# Reading a minibinder's interface with a fungal metallo-endopeptidase

The target is a lysine-specific metallo-endopeptidase domain-containing protein from Tulosesus angulatus: MPTLQALLILGSALLAASAPASNILTTGNANDTDGLRPASWPTFEQCEGDNRETIIAYAARDAQVLGKATRDYVKSLTGPTPRYTTWFGNYTPERHATVLKIFTAINTNDYLAYNYYCDCDVPGLPEDVVAYVYSWQYGMIHICPEFFRRNTTGRNTQAGTILHEATHYVNNGGGTEDWVSGTNNSLQLAIDDPDKAVDCAANYKYFAENTPFLD

The starting design is a 67-residue minibinder: LKIILLLMKPFKSADDDKNFKERIEKRLEEAEEALKELKELLKKDPDNKEIKKIIEATEFRIKKLKR

Predicted complex (target, then binder):
Amino acid sequence: MPTLQALLILGSALLAASAPASNILTTGNANDTDGLRPASWPTFEQCEGDNRETIIAYAARDAQVLGKATRDYVKSLTGPTPRYTTWFGNYTPERHATVLKIFTAINTNDYLAYNYYCDCDVPGLPEDVVAYVYSWQYGMIHICPEFFRRNTTGRNTQAGTILHEATHYVNNGGGTEDWVSGTNNSLQLAIDDPDKAVDCAANYKYFAENTPFLD
Amino acid sequence: LKIILLLMKPFKSADDDKNFKERIEKRLEEAEEALKELKELLKKDPDNKEIKKIIEATEFRIKKLKR
């Protein structure tokens, strides 16, 4: 039976530990205090080949743009709109505050500073997983082969996947659940249970992607 | 089944999640099992901040899944 300590040690340091001098660990802290460096660049583990690191980096940049635009939209809301009602259901001030809190929290994320792991051939993992995170391990995201088959624009996008996973982190407003997945299930959840819809990561992704466009 | 798999929040394929109710029930069971094991680990290492953090996240998730 694996120990939690072994899992925690495996998080971000194993590949860095195989190098003679791992500047990755110290560079992370130094970048927070040194204004002369870029904010950060992704750390990649097992993502070599097939242009995967570049694909992920573009998706991370696009998730940043998507998140900012969507947070600004939610902040401007004073009542229901077709876009809000479609993905989050019946508008209340309390549900609006929840959605704004989560989009505000993820808008502080630097997706280009995340640690990306392409390690999804773990036994027992369902084959249809696109990406996954551990909600307590902020900034660590696992990218599965299905991610690279997703659209770059429109609906069910690579950027939307990163935004979706970011809503799961407990640091991002308490973390969302995966009550449902898929477009039709998410639309139905907004109708049937708006309290769960504002706690469902897929609904945040579809709201942000806003495809087809709604006001 | 490893604790990592019990605590994962995977993003599923968009339009083929026809068993989501059964998935939520299984996640609740797995989270309750993980919480039990995490509390035993904390007894052996009571000042472990990472185990405490995982316990708090797991307790919060269990409360949500029971709604």

The site includes an exposed target strand (V130 to V133), the aromatic Y134 and W136, a helix carrying H164, E165 and H168, and a loop around E177 and W179. The binder brings three helices and a short strand. All structures and outcomes here are computed, and none is measured.

## The helices and the target's aromatic patch

Should I worry that L5N might wreck binding? No, it is predicted to enhance it. L5, in the binder's first helix, only grazes the target. Asparagine rests against target Y134 and hydrogen-bonds to Q137, so a polar group appears to suit this edge. The pose also shifts, sliding the binder's strand along by two residues. L5N enters the working design.

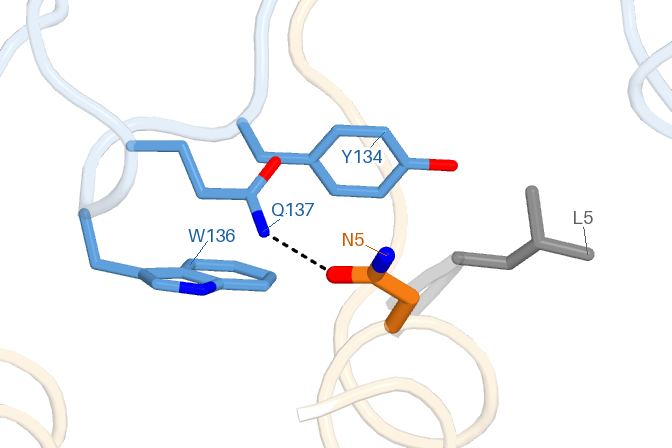
L5N beside target Y134, W136 and Q137, with the old side chain gray, the new one orange and target residues blue. In every panel, a dashed line is a polar contact in that particular model; a bond that most other predictions lack is treated as absent in the text.

Is predicted binding preserved, improved or reduced following I54F? Reduced. I54, in the third helix, has no lasting target contact. Phenylalanine reaches target W136, but binder A57 and R67 lose contacts, suggesting that the ring is accommodated at a cost elsewhere.

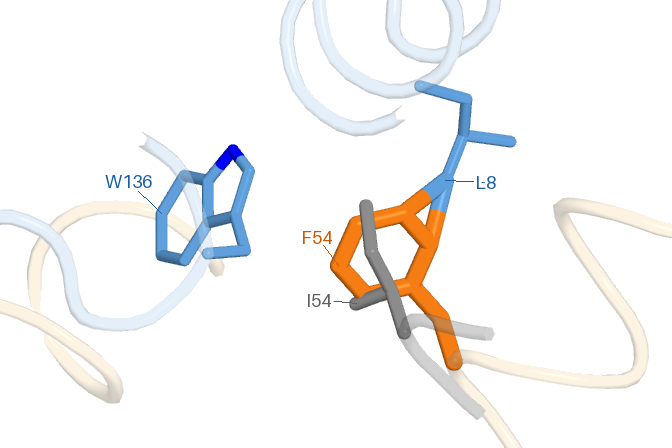
I54F with target L8 and W136.

Does the variant with I4L and D17E bind more tightly or more loosely than the working design? More loosely, the prediction says. Leucine keeps the contact with target W136. In the binder's loop, D17 engages target V180, S181 and N185, whereas the longer glutamate holds only N185. That loss is a plausible cause, but the edits are not separated.

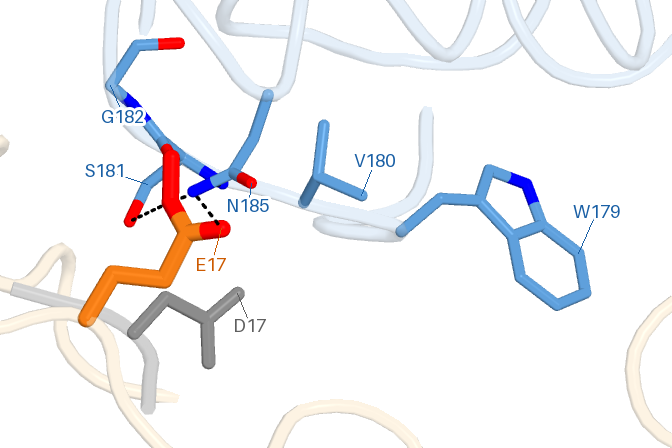
D17E with target W179, V180, S181, G182 and N185.

Does M8F hurt binding? Yes, it is predicted to. M8, just before the binder's strand, lies against target W136. Phenylalanine meets Y134 instead, and binder I4 also loses W136. Flexible methionine may fit this patch better than a rigid ring.

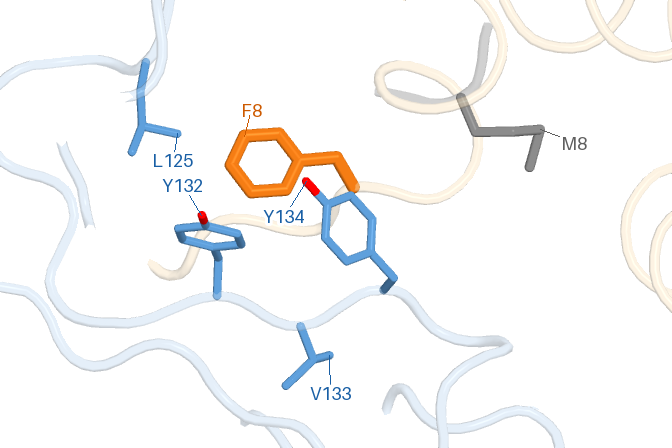
M8F with target L125, Y132, V133 and Y134.

## The catalytic cleft and the acidic rim

Is S13R a cause for concern? Yes, binding is predicted to worsen. Binder S13 pairs its backbone with target V130 and A131 and hydrogen-bonds to E165. With arginine the pose shifts, and the residue lands by target D128, near the like-charged R150. The pocket by E165 seems to prefer a small hydroxyl.

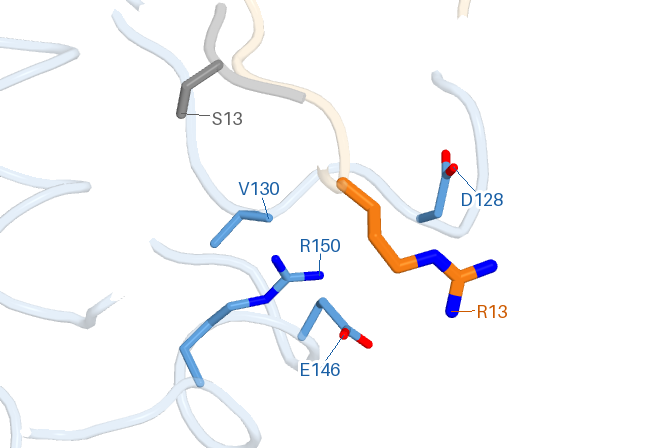
S13R with target D128, V130, E146 and R150.

What does L65I do to predicted binding? It reduces it. L65, in the third helix, nestles against target E177 and W179, which isoleucine only brushes in a shifted pose. Branching nearer the backbone probably shortens its reach, and binder K64 also loses its hydrogen bond to target G175.

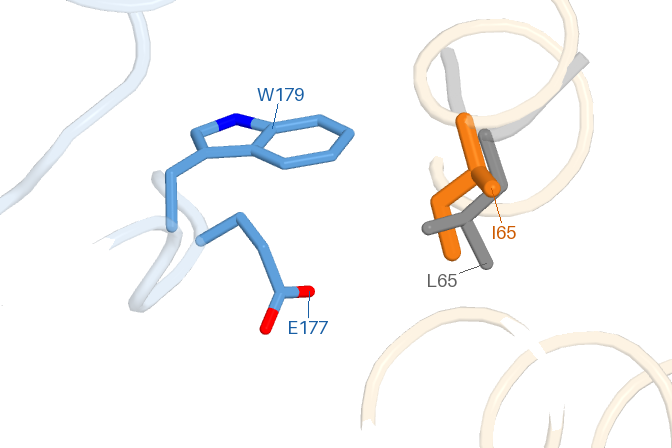
L65I with target E177 and W179.

Would the K64W variant hold the target more tightly or more loosely? Far more loosely, by prediction. Binder K64 forms a salt bridge with target D199 and a hydrogen bond to the backbone of G175. Tryptophan gives no reliable pose, so its contacts are unknown, but losing the charge and adding bulk are both likely costs.

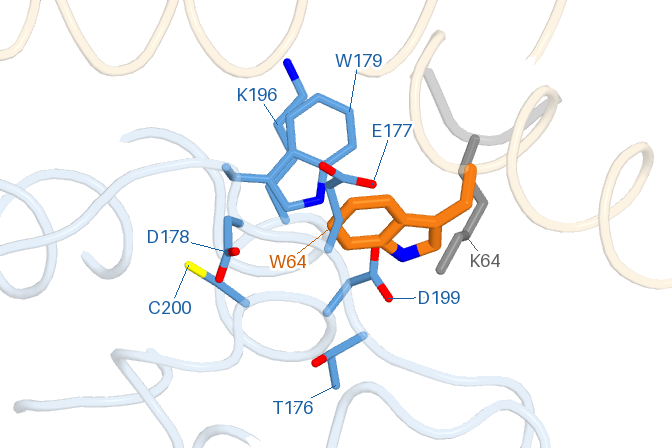
K64W overlaid on the earlier pose, with target T176 to W179, K196, D199 and C200.

Does P10S harm binding? Yes, the modelled binding suffers. P10, in the binder's strand, sits against target Y132 and Y134. The pose shifts, leaving serine loosely near A131, H164 and E165. Proline may supply both a nonpolar surface and a backbone constraint that positions the strand.

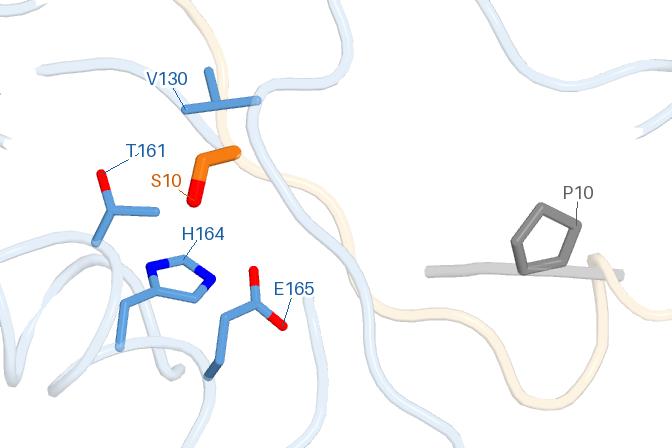
P10S with target V130, T161, H164 and E165.

## Along the binder's helices

Might I4F spoil binding? Yes, it is expected to weaken it. Binder I4 leans on target W136, while phenylalanine, in a shifted pose, merely skims target M1. The larger ring apparently cannot take over the isoleucine's seat.

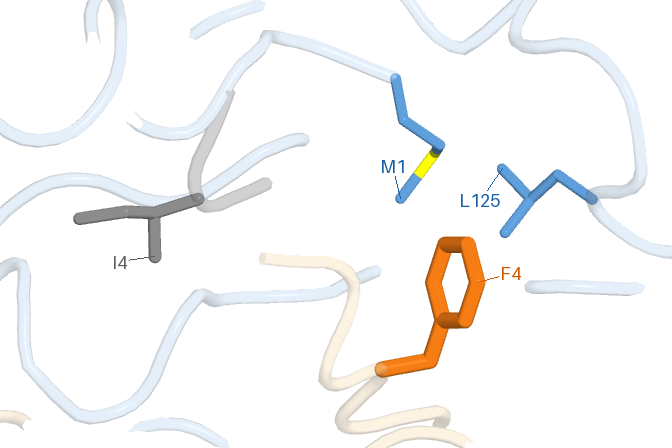
I4F with target M1 and L125.

Is predicted binding preserved, improved or reduced after R27Y? Reduced. R27, in the second helix, is only lightly in touch with target E177, and tyrosine finds no stable partner. Several other contacts lapse, including binder I4 with target W136. Losing a positive charge near an acidic loop may matter, though the local contacts explain little.

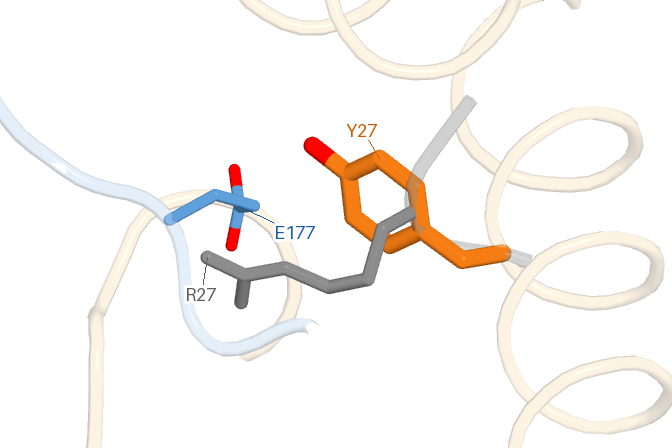
R27Y with target E177.

Does the F20P variant bind more tightly or more loosely than the working design? More tightly, according to the prediction. Both side chains touch target V180. Binder K12 gains target Y132, while A57 and R67 lose contacts, so the contacts offer no clear explanation. Proline may steady the start of the second helix. F20P joins L5N in the working design.

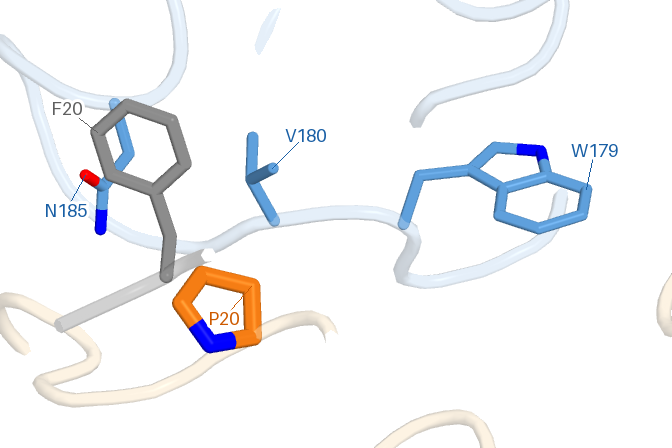
F20P with target W179, V180 and N185.

Does E50V hurt binding? Yes, predicted binding falls. E50, in the third helix, scarcely reaches target S12, valine makes no lasting contact, and binder K12 loses target Y132. The interface says little about why; valine's weaker preference for helices is one possibility.

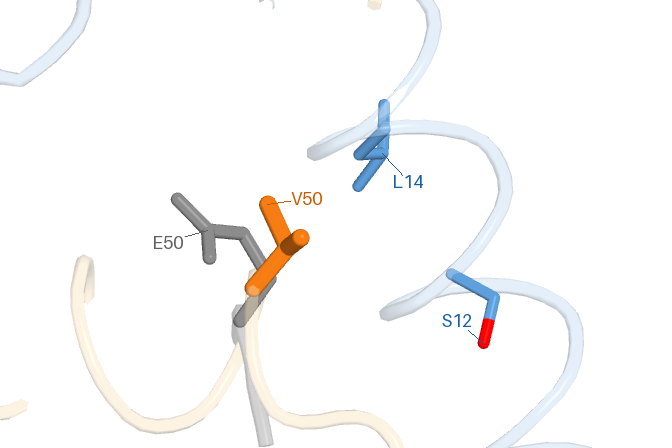
E50V with target S12 and L14.

## The paired strands and an outer loop

Should I be wary of making F11N and S13M together? Yes, binding is predicted to worsen. Asparagine keeps the backbone pairing with target V133 and the contact with H168, but gives up phenylalanine's contacts with S135 and E177. Methionine adds packing around target T161 and H164, yet loses serine's side-chain hydrogen bond to E165. Either edit could be responsible.

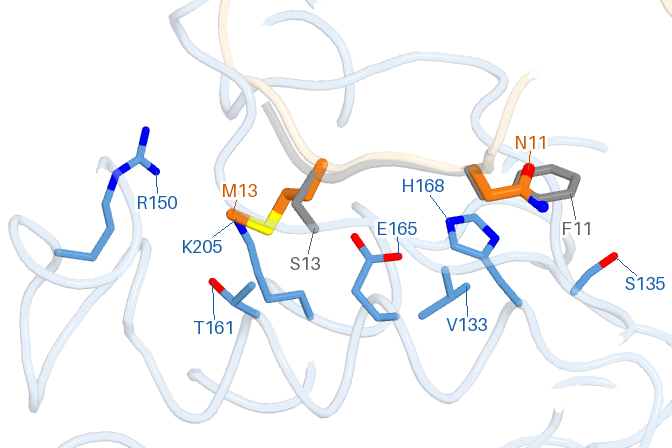
F11N and S13M with target V133, S135, R150, T161, E165, H168 and K205.

How does predicted binding respond to K9Y with F11S? It improves greatly. The strand slides back by two residues. Where K9 hardly touched the target, Y9 takes over the former role of F11, pairing with target V133 and lying against S135, H168 and E177. S11 inherits the role of S13, pairing with target V130 and A131 and hydrogen-bonding to E165.

The pair thus rebuilds the same aromatic-and-serine arrangement earlier in the chain, which may seat the rest of the binder better. Neither edit can be credited alone, and both enter the working design.

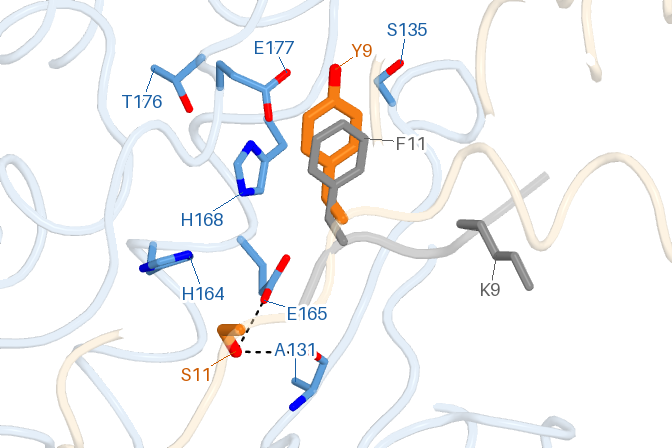
K9Y and F11S with target A131, S135, H164, E165, H168, T176 and E177.

Would the D47G variant bind more tightly or more loosely? Neither; it is predicted to bind about as well. This binder loop position has no consistent target contact with either residue, which fits the neutral result. The working design keeps D47.

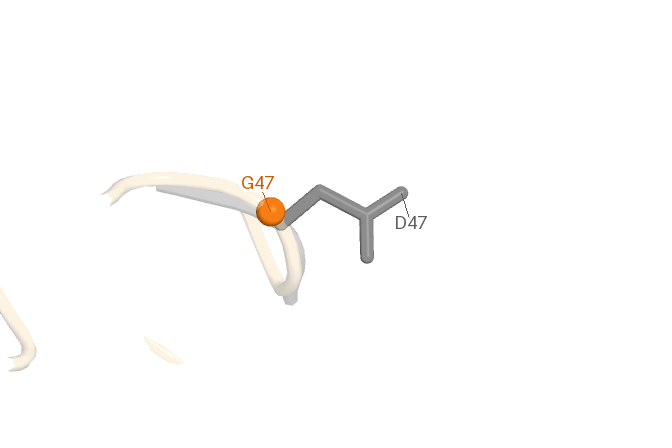
D47G, with no target residue close enough to be drawn.

## What the target asks of a binder

The best design carries L5N, K9Y, F11S and F20P. It is predicted to bind far better than the start, with a confidently modelled interface: LKIINLLMYPSKSADDDKNPKERIEKRLEEAEEALKELKELLKKDPDNKEIKKIIEATEFRIKKLKR

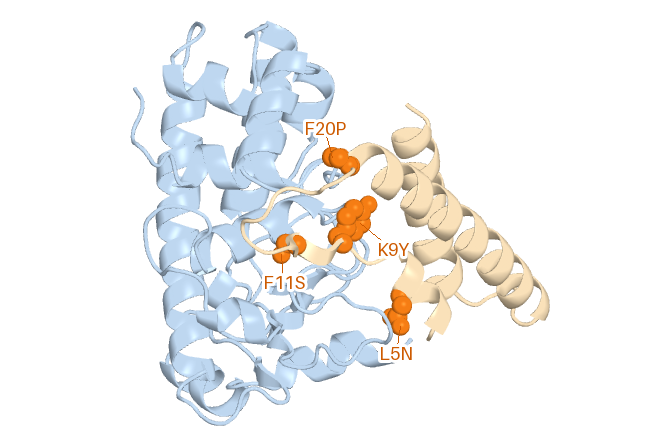
The final complex, with the target pale blue, the binder pale orange and side chains that differ from the start as orange spheres.

The predictions favor a binder strand paired with target V130 to V133. It presents an aromatic side chain against target H168 and E177 and, two residues later, a serine toward E165. Binder Y9 and S11 fill these roles, with P10 between them. Their placement along the chain appears to matter as well as their chemistry.

Around target Y134 and W136, the predictions favor aliphatic side chains at binder positions 4, 8 and 54, with a polar asparagine at 5. On the other flank, they favor positive charge toward the acidic residues: binder K64 faces target D199, and R27 and R61 face E177. Binder L65 packs against the same target loop, P20 rests on target V180, and the short D17 hydrogen-bonds to target S181 and N185.

The predictions argue against phenylalanine at binder positions 4, 8 and 54, isoleucine at 65, valine at 50, and long side chains in place of the serine facing target E165. They also disfavor exchanging P10 for serine or R27 for tyrosine and, most strongly, K64 for tryptophan.